Client: A phenylalanine on one of the target's helices stands out at this site. The target is a TonB C-terminal domain-containing protein from Spirosoma, possibly just one domain of it.

Target: MLYHYSRLTFSQLYNSTMTPSQSNTGAINPVFPGGALALQRFVDQTKQPVSPPASETVFVEFVVNVDGSVSDYTVLKGAGMEADLEAVRIVSIMPEWTPGTIDGEPARFKFVLPIPFKD

Starting minibinder: MKIRKVKINFQGKEKEADLEEEDDERVISVKYLAERNGKTVLVEAHFFKRGKDFKFFGESEPIL

A model of the two together, with the target as the first chain:
Amino acid sequence: MLYHYSRLTFSQLYNSTMTPSQSNTGAINPVFPGGALALQRFVDQTKQPVSPPASETVFVEFVVNVDGSVSDYTVLKGAGMEADLEAVRIVSIMPEWTPGTIDGEPARFKFVLPIPFKD
Amino acid sequence: MKIRKVKINFQGKEKEADLEEEDDERVISVKYLAERNGKTVLVEAHFFKRGKDFKFFGESEPIL
């Protein structure tokens, strides 16, 4: 099955002022230690150059287990052998996440992470 | 401490989203419903601010 990550940019979809609000939802998705900003920094700091240089993004899918461990790495969209291997390596050395829950019960979640490789 | 709820227009609908902000960095996290094999799941998508644009940064959903 071809996995398609053709998404509109947030700026094309965003058309409102930001205001503080409150929400009561039953679902909590898994969180990388330190949050989404820390995840972005982890990728940037861990990523090694690849040869030949890729100009595309690798999309890696993995599972965050109920204990926060990461497993079942799959390249959904590749950008060349070295880039794909490096993307999997980055995911394989992640610290434990805060596991996600559904209605207060720990559950397994899949996460799709774009890892860009540019000259 | 840096995460708060905000309302945004996402795909033509008002949605509550999480805003994670530190210094000049910003991530918007949006939850939306999707169908997987006849079941409805809640997907959380993350967009990272890069310059003046937001770029897709990842998404997660429960495994059914």

Consultant: That is target F10, touched by binder I8, F47 and F54. Elsewhere, the binder's last strand pairs with target K110 and V112, and its glutamates meet target R41. All structures and effects here come from computer prediction, with no experiment to confirm them.

Client: The first step makes the binder substitutions V6I and F54P. What happens?

Consultant: The pair is predicted to be neutral. The binder shifts, and the two positions lose target M18 and F10 respectively, so those contacts seem dispensable. The starting design remains the current lead.

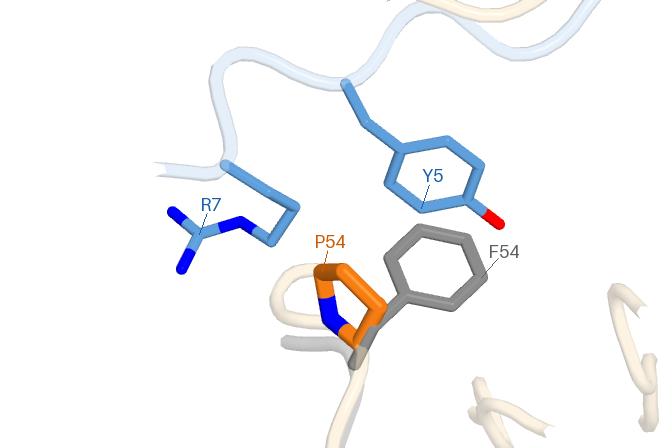
F54P near target Y5 and R7, with the old side chain gray, the new one orange and target residues blue. These views use one predicted model apiece and draw its polar contacts as dashes; a bond that most other predictions lack is treated as absent in the text.

Client: What about Q11L, E20A, E61S and P62L?

Consultant: Computed binding goes down. Alanine loses E20's hydrogen bonds to the backbone of target A36 and L37. Serine keeps the backbone bond to target K110 but cannot form E61's salt bridge, while L62 retains proline's partners. Either loss may contribute.

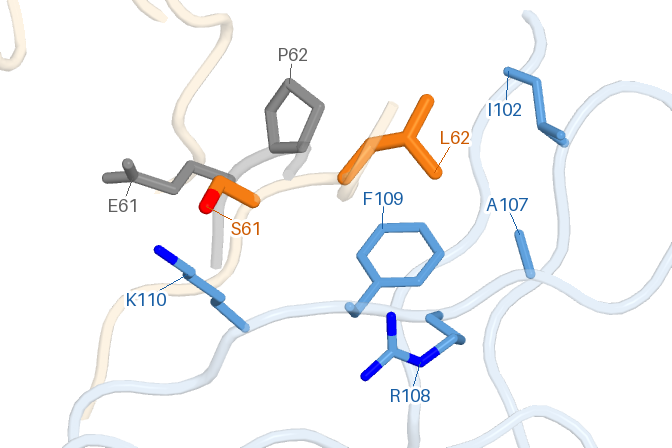
E61S and P62L with target I102, A107, R108, F109 and K110.

Client: And I28Y, F54H, E59F and I63L?

Consultant: The predicted effect is strongly negative, with no reliable placement of the binder. Phenylalanine cannot reproduce E59's hydrogen bond to target Y3 or salt bridge with R7, but the cause is unresolved.

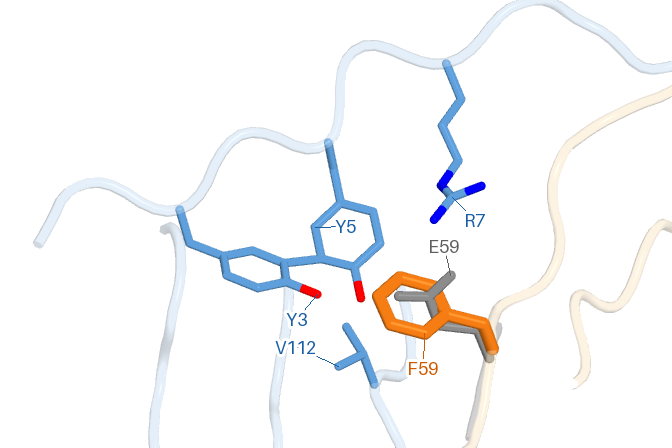
E59F with target Y3, Y5, R7 and V112.

Client: Next come E44Y and E61D.

Consultant: They score far below the current lead, and the binding mode is uncertain. A bulky ring may fit poorly where E44 meets target N29, or the shorter aspartate may fall short of target K110.

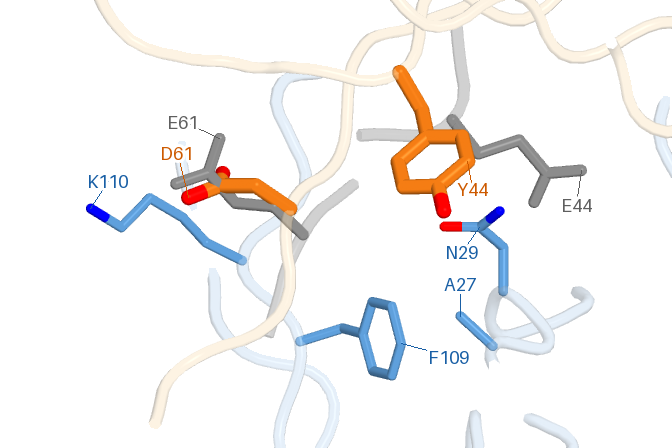
E61D and E44Y with target A27, N29, F109 and K110.

Client: How do R26N and F47L fare?

Consultant: This variant is predicted to bind much worse, again without a dependable pose. R26 only grazes target L37, whereas F47 rests against target F10. Losing that ring could weaken the contact or the binder's own fold.

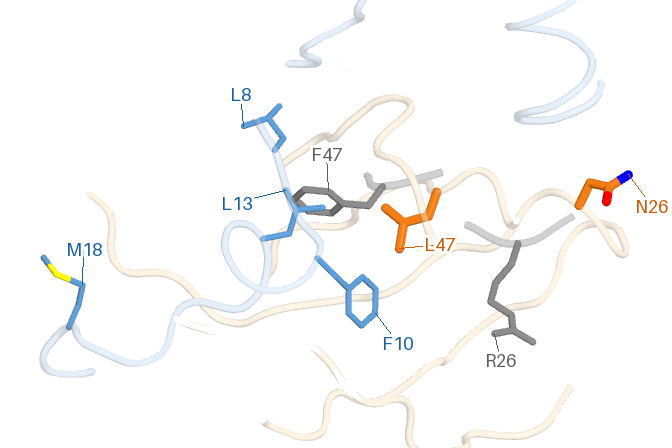
F47L and R26N with target L8, F10, L13 and M18.

Client: What do E20K and I63M do?

Consultant: They are predicted to be deleterious. Methionine preserves isoleucine's contacts with target V63 and R108 through K110. Lysine loses E20's hold on target A36 and L37, where a helix's first turn may favor a negative charge over a positive one.

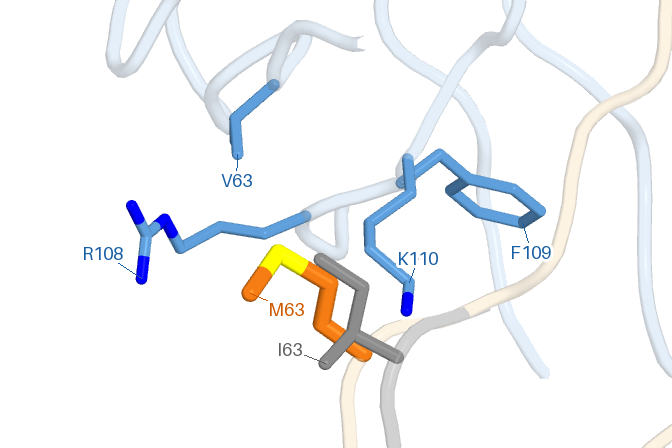
I63M with target V63, R108, F109 and K110.

Client: Now N9K, V30L, H46F and E59Y?

Consultant: Computed binding drops. Binder F46 still meets target F111, and Y59 leans on target V112, but the links to target N15, Y3 and R7 disappear. The added packing apparently fails to compensate.

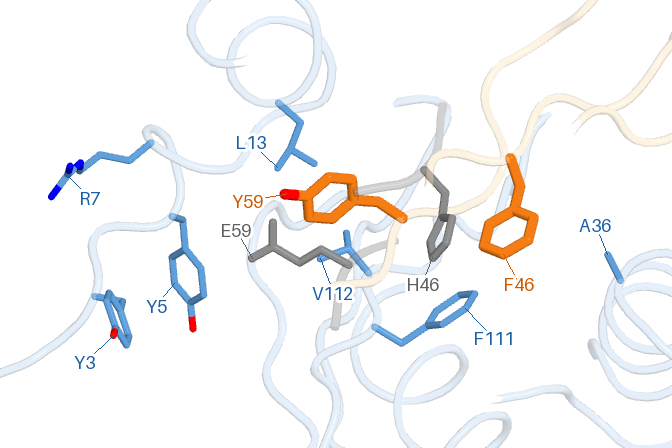
E59Y and H46F with target Y3, Y5, R7, L13, A36, F111 and V112.

Client: And K7Y with Q11V?

Consultant: The predicted effect is sharply negative, and no trustworthy pose emerges. K7 bonds to target T19 through its backbone, as tyrosine also could, and Q11 has no stable partner, so the contacts leave this unexplained.

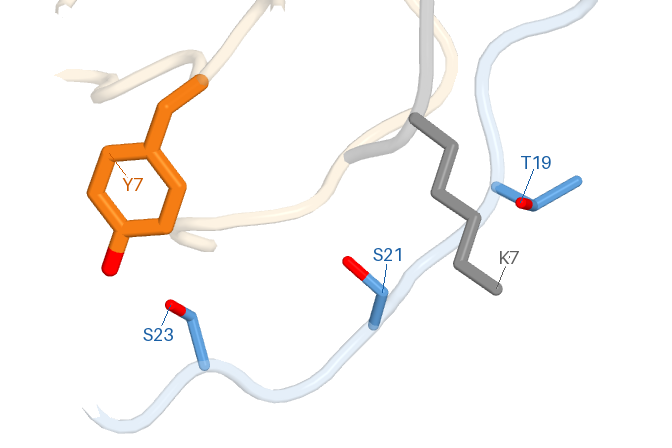
K7Y with target T19, S21 and S23.

Client: What follows from I8V and H46D?

Consultant: The variant scores below the current lead. Valine still reaches target F10, but aspartate loses H46's contact with target F111, and binder V27 leaves target A36 and L37. A small, charged group probably suits that aromatic neighbor poorly.

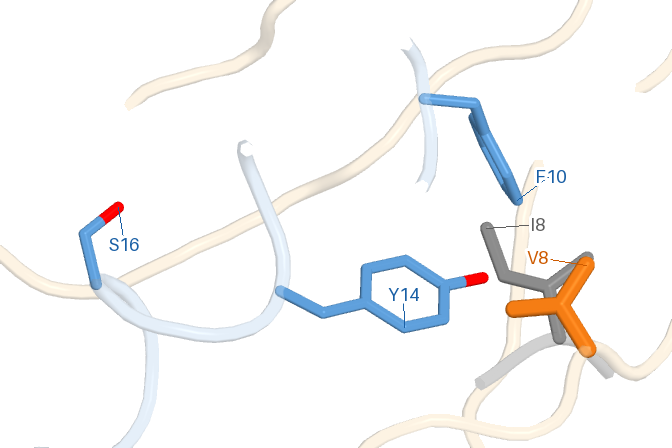
I8V with target F10, Y14 and S16.

Client: How about E20V and F57L?

Consultant: Computed binding goes up, making this the current lead. Valine gives up E20's hydrogen bonds, so they are not essential, and leucine keeps target Q40 while releasing A36 and L39. Lost contacts hardly explain a gain, though valine may steady its strand and the binder does shift.

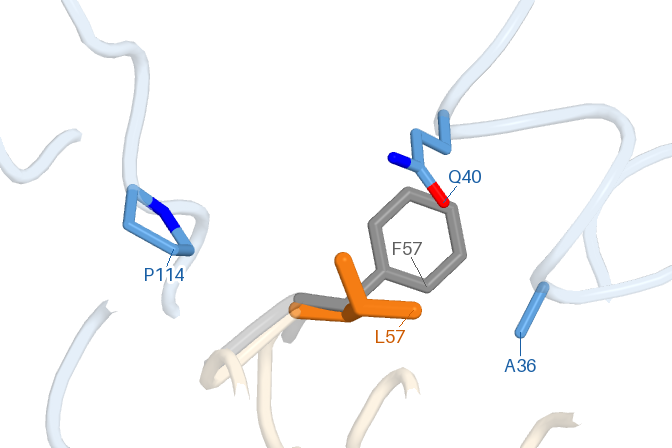
F57L with target A36, Q40 and P114.

Client: From there, L57K and E59D?

Consultant: They are predicted to be strongly deleterious. The contact with target Q40 and the backbone bond to V112 both survive, so the contacts say little. Aspartate's poor fit in strands is one possible cause.

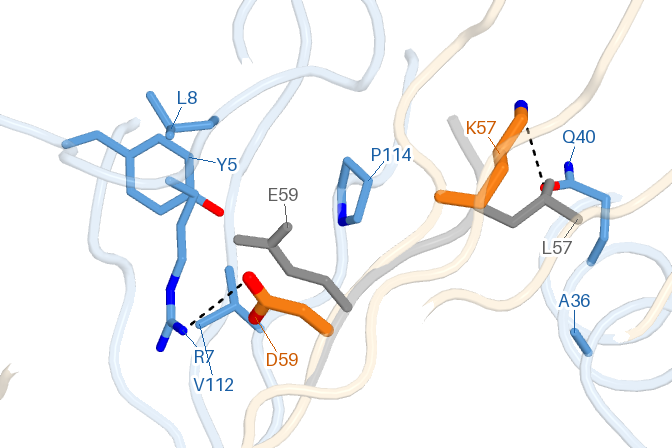
E59D and L57K with target Y5, R7, L8, A36, Q40, V112 and P114.

Client: What of D18I, L33E, F48L and K55I?

Consultant: This design is predicted to bind much better and becomes the current lead. None of the new side chains makes a firm target contact, and L48 only brushes target L37 and Q40. The benefit may come from repositioning: binder D23 gains a salt bridge with target R41, I8 meets target F10, and P62 regains target I102.

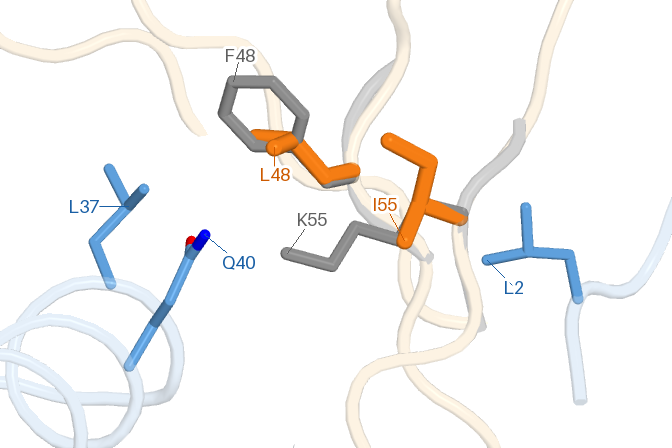
K55I and F48L with target L2, L37 and Q40.

Client: Then K5P and E59K?

Consultant: The predicted effect is negative. Lysine adds side-chain contact with target V112, but proline loses K5's faint contacts around target L13, and binder I8 leaves target F10. Proline lacks a backbone NH and may disturb the first strand.

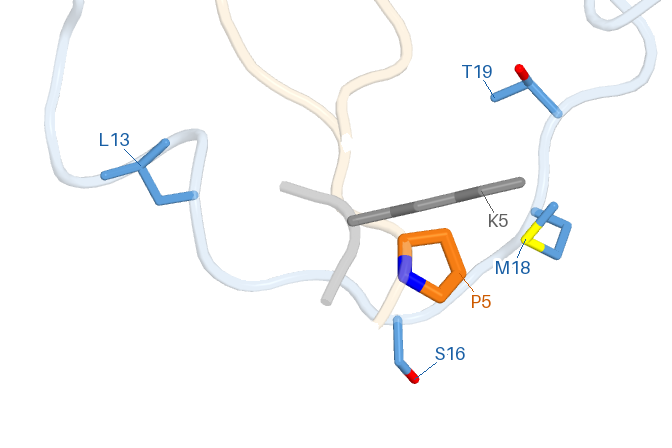
K5P with target L13, S16, M18 and T19.

Client: And K5V, F56Y, L57K and I63M?

Consultant: They score below the current lead. Binder Y56 adds target Y5, V5 makes only glancing contacts, and K57 and M63 keep the old partners. The shifted pose loses binder D23's salt bridge with target R41, which may account for the drop.

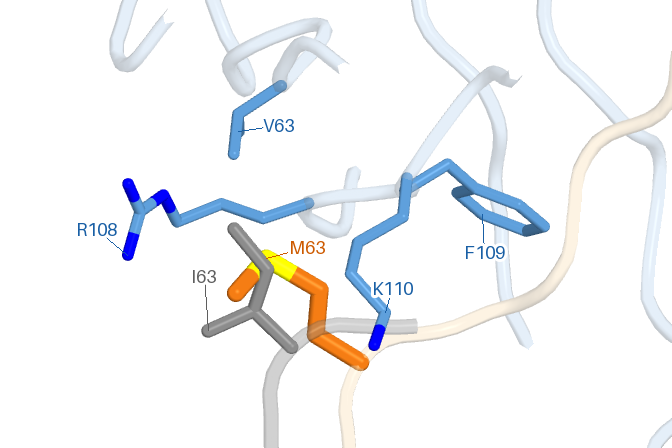
I63M with target V63, R108, F109 and K110.

Client: What happens with Q11R and E59K?

Consultant: The pair is predicted to be beneficial and gives the new current lead. Binder R11 has no stable partner, while K59 lays its long side chain against target V112. Binder M1 and I3 take over from I8 at target F10, and I3 also reaches L13. The same E59K scores below the lead when paired with K5P, so its companions matter.

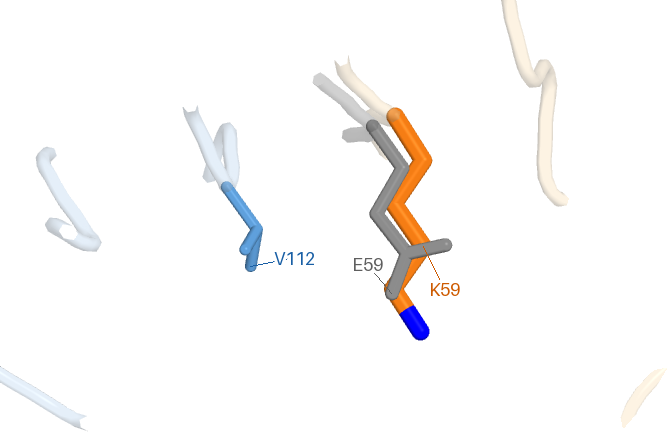
E59K with target V112.

Client: Next, E16K, E22Y, L42F and E61A?

Consultant: Computed binding falls steeply. Binder F42 gains target T25 and K16 meets M18, but removing the glutamates costs the hydrogen bond to target T19, a salt bridge with R41 and side-chain contact with K110. Binder M1 and I3 also leave target F10, so the damage may be shared.

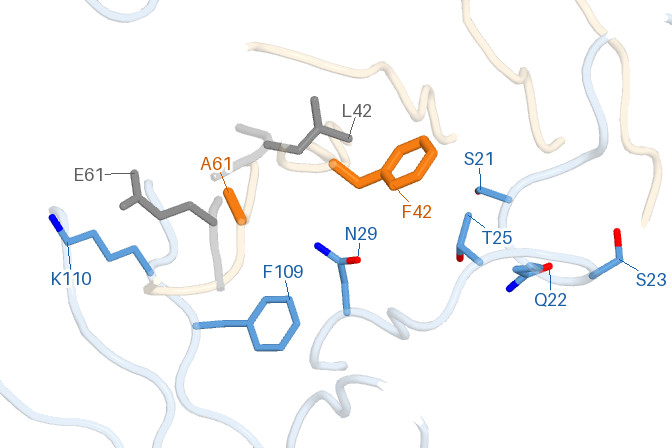
E61A and L42F with target S21, Q22, S23, T25, N29, F109 and K110.

Client: How do E33L and K59Q compare?

Consultant: They score far below the current lead. Glutamine keeps the backbone bond to target V112 without lysine's packing, and leucine only skims target S16 and S21. Binder M1 and I3 again come away from target F10, which may matter more.

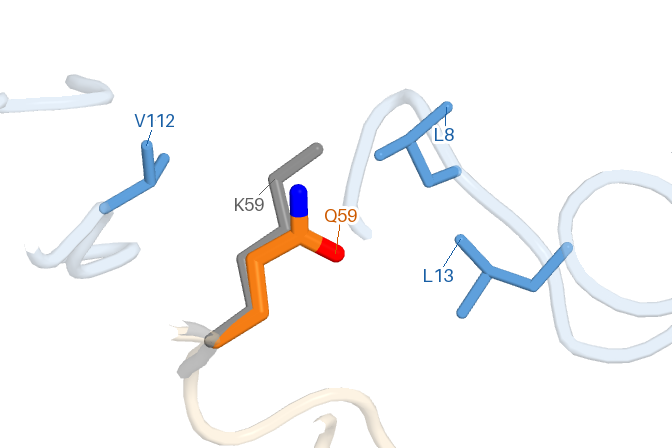
K59Q with target L8, L13 and V112.

Client: And I18F with D23E?

Consultant: The predicted effect is strongly negative. Binder I18 by now nestles against target Y14, T17 and M18, whereas phenylalanine merely grazes P20. Glutamate keeps D23's charge yet loses target R41, and M1 and I3 leave target F10. Both positions may be sensitive to size.

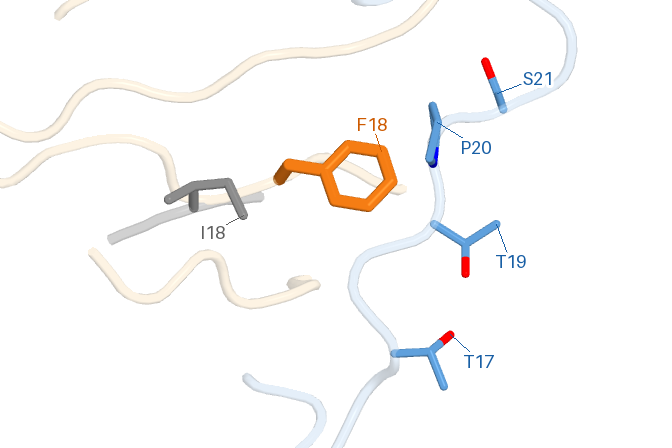
I18F with target T17, T19, P20 and S21.

Client: Which design comes out on top?

Consultant: The one from step 15, carrying Q11R, D18I, E20V, L33E, F48L, K55I, F57L and E59K. It is predicted to bind far better than the start, with a confidently modelled interface.

Final design: MKIRKVKINFRGKEKEAILVEEDDERVISVKYEAERNGKTVLVEAHFLKRGKDFIFLGKSEPIL

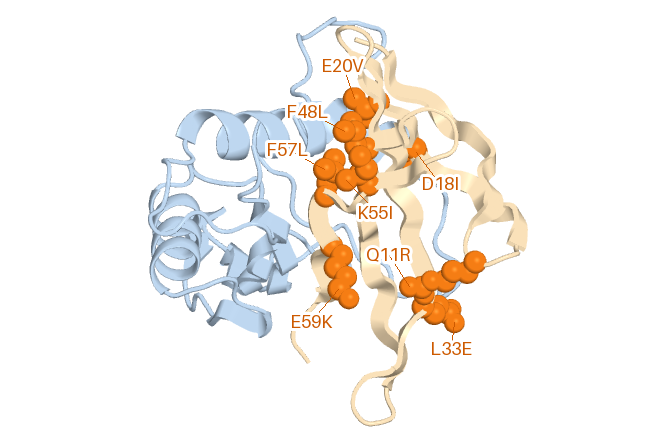
The final complex, with the target pale blue, the binder pale orange and side chains that differ from the start as orange spheres.

Client: So what does this target want from a binder?

Consultant: The predictions favor nonpolar side chains, binder M1, I3, I18 and V20, over target F10, L13, Y14, T17 and M18, with binder S29 and E44 hydrogen-bonding to Y14. They favor acids at binder 22, 23 and 25 facing target R41, and E16 bonding to target T19.

They also favor a strand at binder 59 to 63 paired with target V112, K110 and R108, with lysine at 59, glutamate at 61 and nonpolar residues at 62 and 63. Alongside, binder H46 meets target F111, and F56 meets target F59 and P114.

The predictions argue against proline at binder 5, aspartate at 46 or 59, a ring at 18, and removing the acids facing target R41. Since substitutions always come in groups, each individual preference remains an inference.